# A nanobody against the DUF1311 domain protein of *Xenorhabdus szentirmaii*

Target, a DUF1311 domain-containing protein from *Xenorhabdus szentirmaii* (possibly one domain of it): MSNINYEYKGDEKLRKEYIHKLKLAQRAWISFRDKNCDVKAFQIESQSQTYETLINDCKNKMTLARIEEIKELK

Binder, the starting nanobody (VHH) of 126 residues: EVQLVESGGGLVQAGDSLRLSCTASGRSISDDIVAWFRQAPGKEREFVSVILVSIGIADYADSVRGRFSISADSAKNTVYLQMNSLKPEDTAVYYCAVEKEEEDSVGFEEEDYDHWGQGTQVTVSS

## The site and the starting interface

The nanobody sits on a largely helical face of the target, with S2 and N3 contributing from a loop. Two features of this face matter most. One is a basic group: the target's R15, K16, K23, R27 and R33. The other is a set of greasy side chains, including the target's I4, I19, L22, I30, I67 and I70. Acidic E12 and D34 lie among them.

The starting binder addresses both. In CDR3, E99 and E101 form salt bridges with the basic group, while F108 rests against K16 and I19. In CDR2, L52, I55 and I57 cover the greasy patch, and D59 pairs with R15. In CDR1, D31 pairs with R33 and I33 lies over K23 and R27.

No binding was measured for any of this: the structures and the outcomes below are all computed. Binder and target residues are each numbered sequentially along their own chain. Each round tested one or two mutations on the running best, the best design found up to that point.

## Round 1: L52F

L52 is in CDR2, against the target's L22 and K23. Mutating it to phenylalanine was predicted to increase binding, and L52F became the running best. F52 kept both old contacts and added I19 and Q26. The likely reason is size: a larger aromatic side chain covers more of this greasy patch.

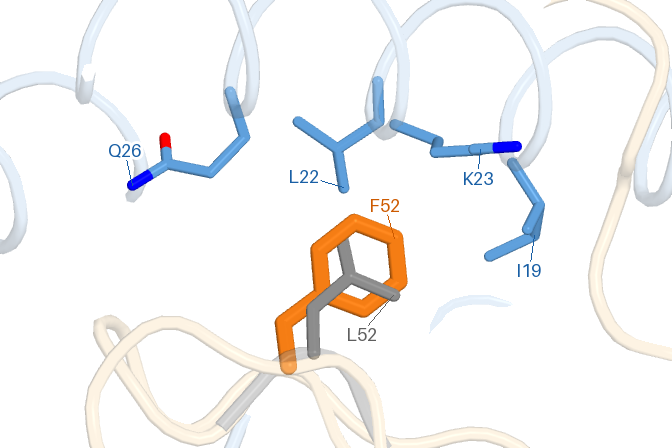
Close-up of L52F with the target's I19, L22, K23 and Q26; the old side chain is gray, the new one orange and the target's residues blue. Each close-up shows one of several predicted models, with close polar atoms joined by dashes; the discussion ignores those that don't recur across predictions.

## Round 2: F52S

This round returned to the same CDR2 position, replacing F52 with serine. The expected effect on affinity was strongly detrimental, so F52 stayed. F52 had touched the target's I19, L22, K23 and Q26; S52 could not be placed with confidence, so its contacts are unknown. Serine is small and polar, which probably suits a greasy patch poorly.

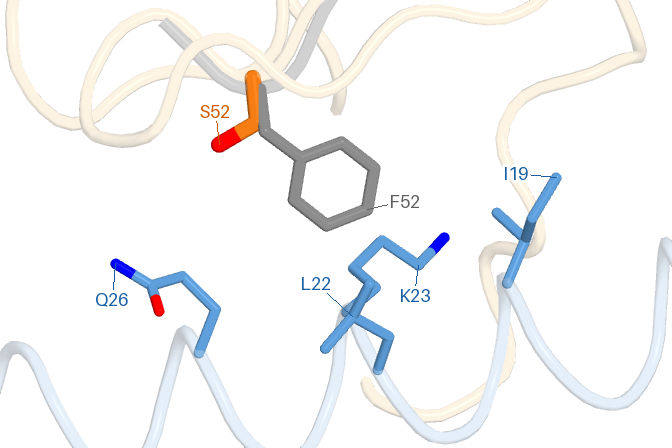
Close-up of F52S with the target's I19, L22, K23 and Q26.

## Round 3: D31M and F52V

Here a CDR1 mutation, D31M, was paired with a CDR2 mutation, F52V. Together they were predicted to destabilize the complex severely, and the running best was unchanged. D31 had paired with the target's R33 and touched I30, despite the like charge of nearby D34; F52 had its four contacts. Neither new side chain was placed with confidence. Methionine cannot replace the lost charge and valine is smaller than phenylalanine, but the pair cannot be separated.

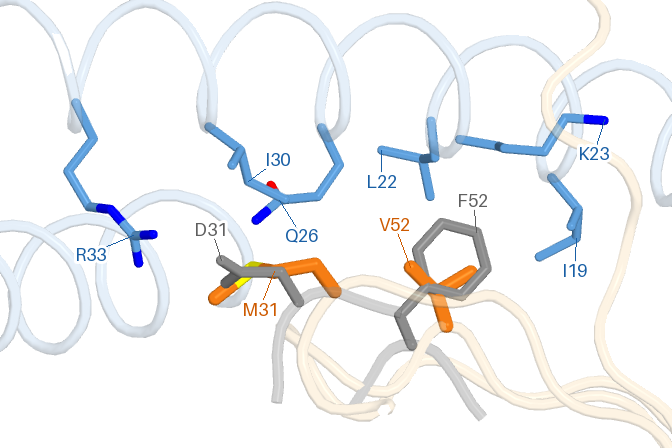
Close-up of D31M and F52V with the target's I19, L22, K23, Q26, I30 and R33.

## Round 4: E99D

E99 is in CDR3, in salt bridges with the target's K23 and R27. Shortening it to aspartate gave essentially no predicted change in binding, and the running best kept E99. D99 held both salt bridges and the contact with K23. The simplest inference is that the negative charge matters more here than the side chain's length.

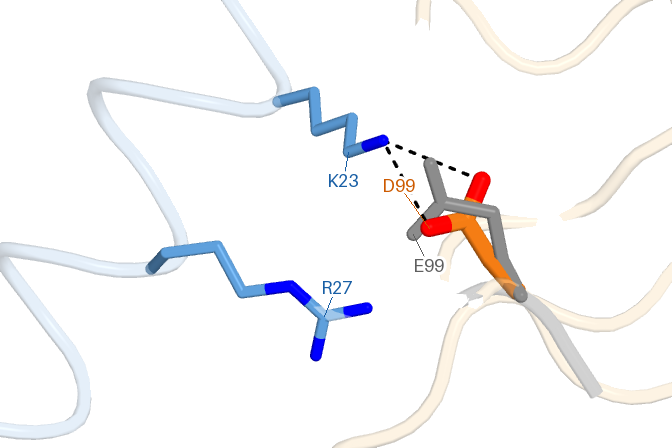
Close-up of E99D with the target's K23 and R27.

## Round 5: S105K

S105 is a CDR3 residue whose backbone hydrogen-bonds to the target's K23. The predicted effect of a lysine here was detrimental to affinity, and the mutation was dropped. K105 kept that backbone bond and gained another to H20, but the backbone bonds from E102 to K23 and from E103 to H20 disappeared. An added positive charge beside basic K23 is a plausible cause.

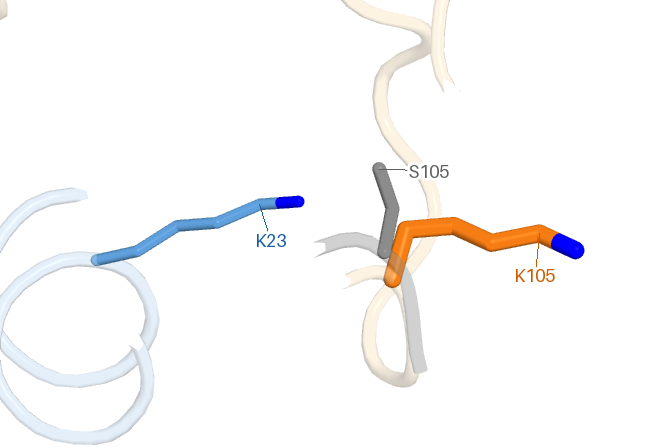
Close-up of S105K with the target's K23.

## Round 6: G107L

G107, in CDR3, had no steady contact with the target. Replacing it with leucine was predicted to stabilize the complex, and L107 joined F52 in the running best. The new side chain reached the target's I19 and K23. Some contacts elsewhere went, including D59 against R15 and V106 against H20. A greasy side chain where there had been none probably more than made up for them.

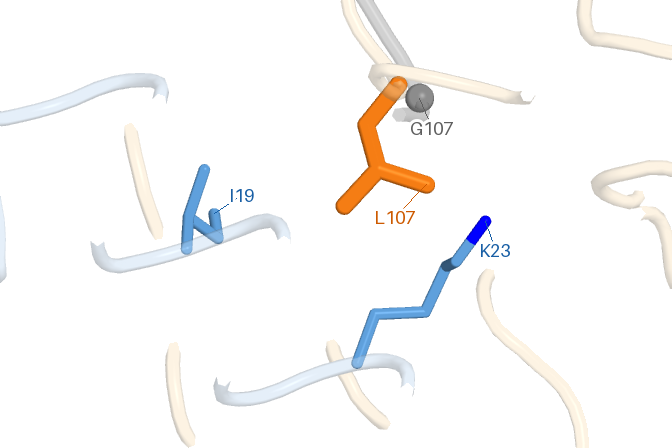
Close-up of G107L with the target's I19 and K23.

## Round 7: E103D

E103 lies in CDR3, with its backbone bonded to the target's H20 and K23 and its side chain near L24. For its change to aspartate, the predicted change in binding was close to none, so E103 stayed. D103 kept the K23 bond and the L24 contact but lost the bond to H20. E101 also lost its salt bridge with R27, and L107 its contact with I19. The contacts alone would have suggested a cost; the retained charge may help explain why little changed.

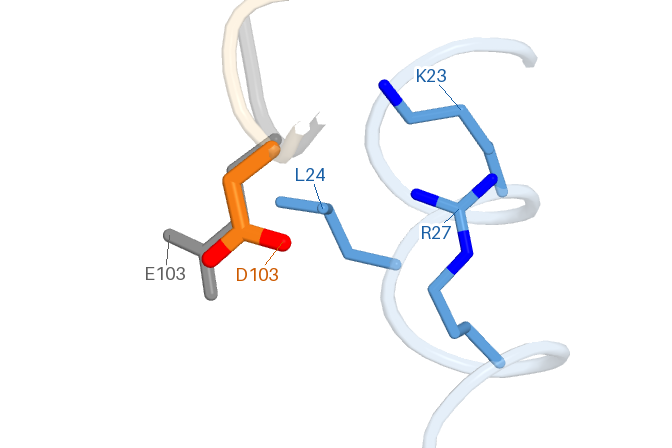
Close-up of E103D with the target's K23, L24 and R27.

## Round 8: D31L

This round tested CDR1 position 31 alone, with leucine for aspartate. The modelled effect on affinity was heavily detrimental, and D31 was retained. L31 still touched the target's I30 but had no salt bridge with R33. Escaping the like charge of D34 did not compensate. The inference is that the negative charge facing R33 is worth more than extra greasy surface.

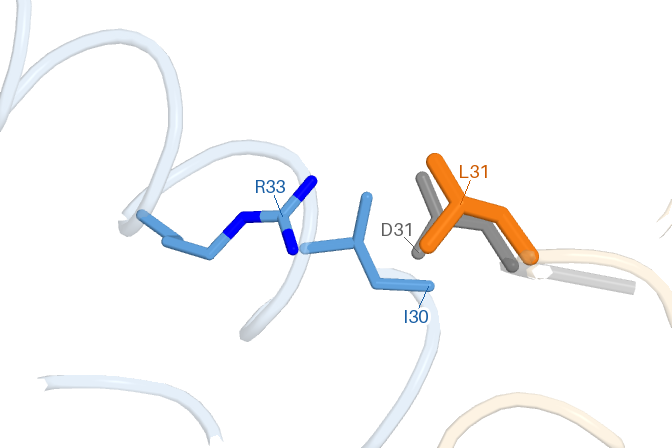
Close-up of D31L with the target's I30 and R33.

## Round 9: D31E and F108W

D31E in CDR1 was combined with F108W in CDR3. The pair was predicted to destabilize the complex by a large margin and was not carried forward. E31 kept every contact of D31, including the salt bridge with the target's R33. W108 stayed on K16 but lost I19. That single loss hardly explains so large a drop, and the two mutations cannot be told apart.

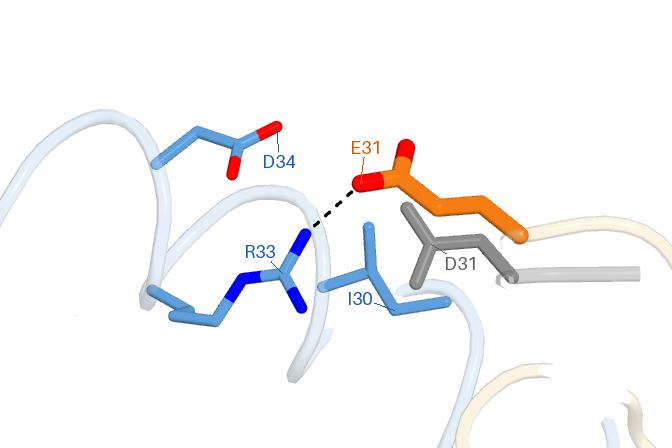
Close-up of D31E with the target's I30, R33 and D34.

## Round 10: S105H and F108D

Both mutations fell in CDR3: S105H and F108D. Predicted binding decreased, and the running best stood. H105 kept the backbone bond to the target's K23 and added one to H20. D108 gained a salt bridge with K16, but it lost I19 and came near the like charge of E12. Trading an aromatic ring for a charge beside a greasy residue may have cost more than it gave, though histidine's share is unknown.

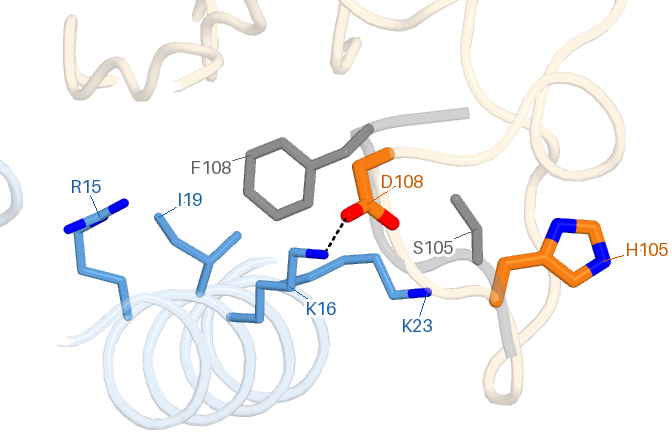
Close-up of S105H and F108D with the target's R15, K16, I19 and K23.

## Round 11: E99F

At CDR3 position 99, phenylalanine now replaced glutamate. The mutation was expected to be detrimental to affinity, and E99 remained. F99 lay against the target's K23 but gave up the salt bridges with K23 and R27. Since aspartate had been tolerated here, the loss of negative charge is the likely reason.

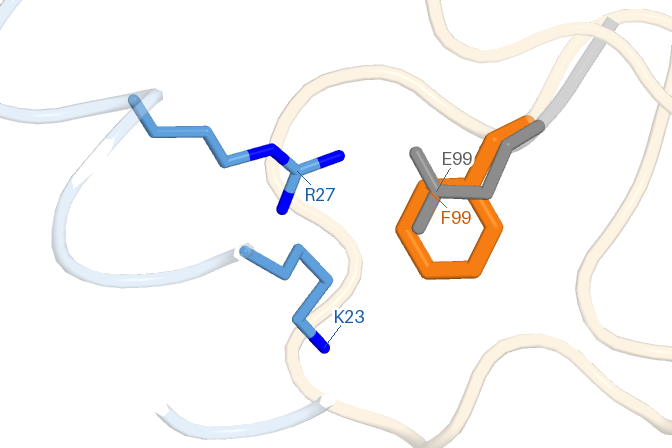
Close-up of E99F with the target's K23 and R27.

## Round 12: D59L and E99Y

D59L in CDR2 was tried with E99Y in CDR3. The computed outcome was a strongly destabilized complex, and neither was kept. L59 still touched the target's I19 but lost the salt bridge with R15. Y99 kept a hydrogen bond to K23 but no salt bridge. Two acids facing basic residues were removed at once, which fits the drop, without showing which mattered more.

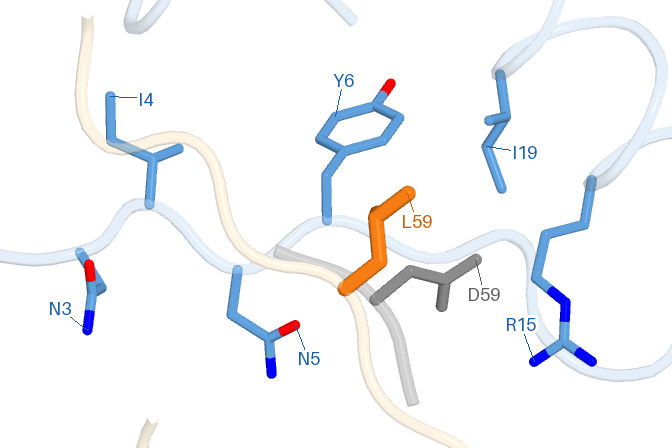
Close-up of D59L with the target's N3, I4, N5, Y6, R15 and I19.

## Round 13: I33V and G56N

I33V, in CDR1, came with G56N, in CDR2. A decrease in binding was predicted, and the running best was kept. I33 had covered the target's K23 and R27, whereas the smaller V33 had no steady contact. G56 had only grazed M1 and S2, and N56 touched nothing steadily. The shorter side chain at 33 is a reasonable suspect, but the test does not isolate it.

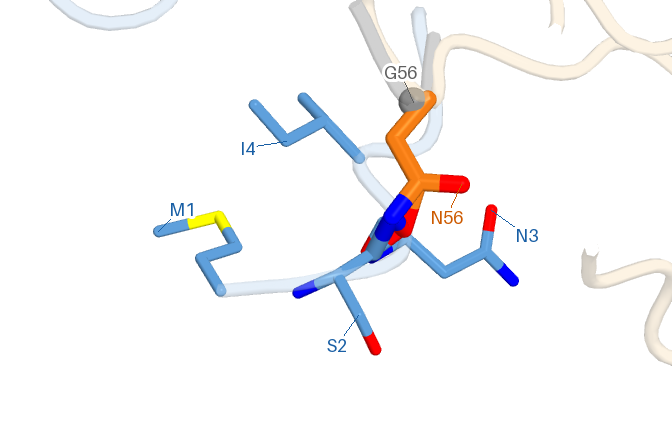
Close-up of G56N with the target's M1, S2, N3 and I4.

## Round 14: L107F

L107, the CDR3 leucine introduced earlier, was enlarged to phenylalanine. This was predicted to be detrimental to affinity, and the leucine stayed. F107 touched the same two target residues, I19 and K23, so the contacts do not explain the result. Perhaps the bulkier ring fits less comfortably.

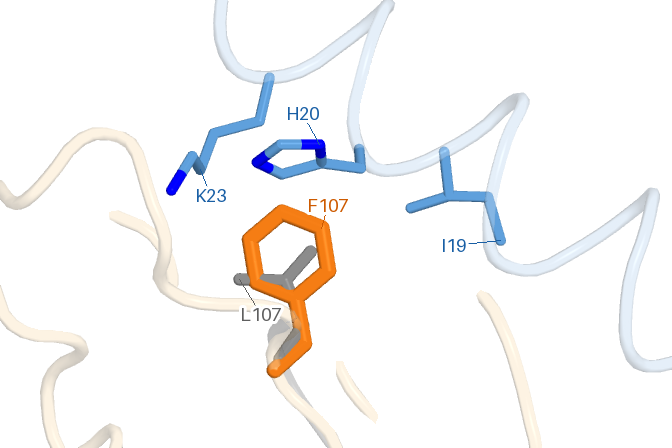
Close-up of L107F with the target's I19, H20 and K23.

## Round 15: I57V and F108Y

I57V in CDR2 was joined to F108Y in CDR3. Together they were predicted to stabilize the complex, and both entered the running best. Yet V57 kept only the target's L22, losing S2, I4 and I70, while Y108 kept K16 and lost I19. The contacts do not account for the gain, and neither mutation can claim it alone.

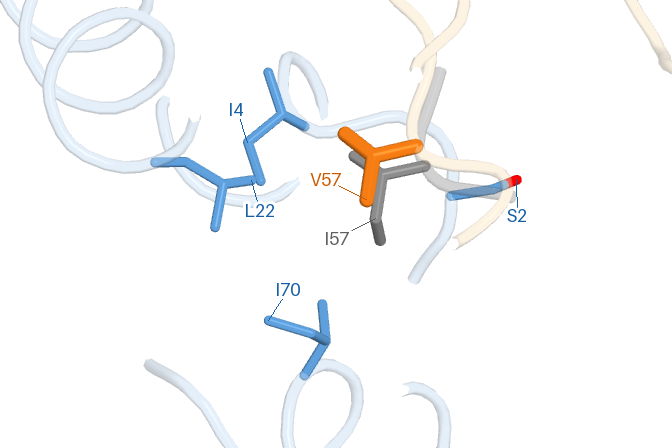
Close-up of I57V with the target's S2, I4, L22 and I70.

## Round 16: E99D

Aspartate was tried again at CDR3 position 99, now in the updated design. Again almost no change in binding was predicted, and E99 stayed. D99 kept its salt bridge with the target's R27 but not the one with K23. Elsewhere, Y108 regained I19 and R65 lost N5. As before, keeping the acid seems to be what counts.

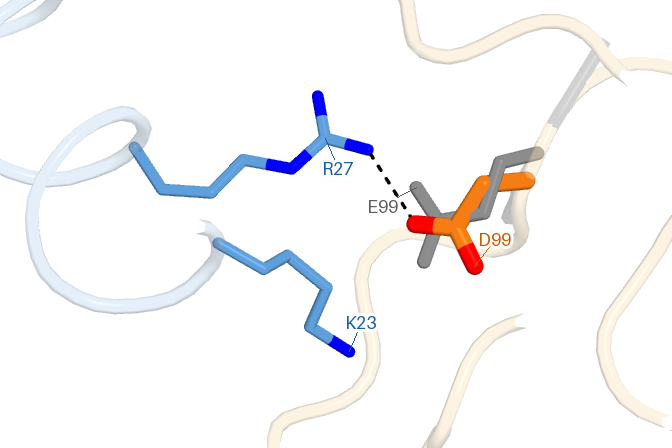
Close-up of E99D with the target's K23 and R27.

## The final design

The overall best is the design from round 15, carrying L52F, I57V, G107L and F108Y. It is predicted to bind far better than the start, though its modelled interface is only moderately confident.

Final nanobody: EVQLVESGGGLVQAGDSLRLSCTASGRSISDDIVAWFRQAPGKEREFVSVIFVSIGVADYADSVRGRFSISADSAKNTVYLQMNSLKPEDTAVYYCAVEKEEEDSVLYEEEDYDHWGQGTQVTVSS

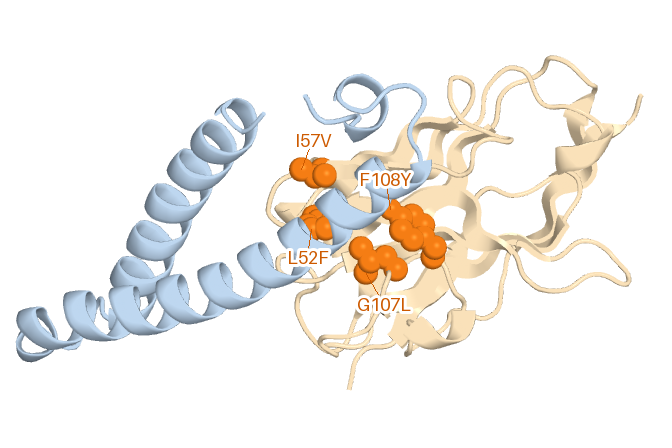
The whole final complex, with the target pale blue, the binder pale orange and the side chains that differ from the start shown as orange spheres.

## What this target wants from a binder

The predictions favor acids opposite the target's basic residues. Position 31 should stay aspartate, facing R33: leucine alone was heavily penalized, and glutamate failed in a pair that leaves its own effect open. Position 99 needs a negative charge near K23 and R27; aspartate did about as well as glutamate, and phenylalanine did worse. Either acid also serves at 103. D59, opposite R15, looks worth keeping, though it was tested only alongside a change at 99.

The greasy patch around I19 and L22 favors a large aromatic at 52, where phenylalanine beat leucine and serine did very badly. At 107, leucine improved on glycine and phenylalanine did not improve on leucine, so filling helps, but only up to a point. Valine at 57 and tyrosine at 108 are favored as a pair, with their separate merits unknown. Isoleucine at 33 is best left alone, with similar doubt.

What to avoid is added positive charge near K23, as with lysine at 105, and trading a salt bridge for greasy surface. Contact counting is also a poor guide by itself: one favored pair touched less of the target than the residues it replaced.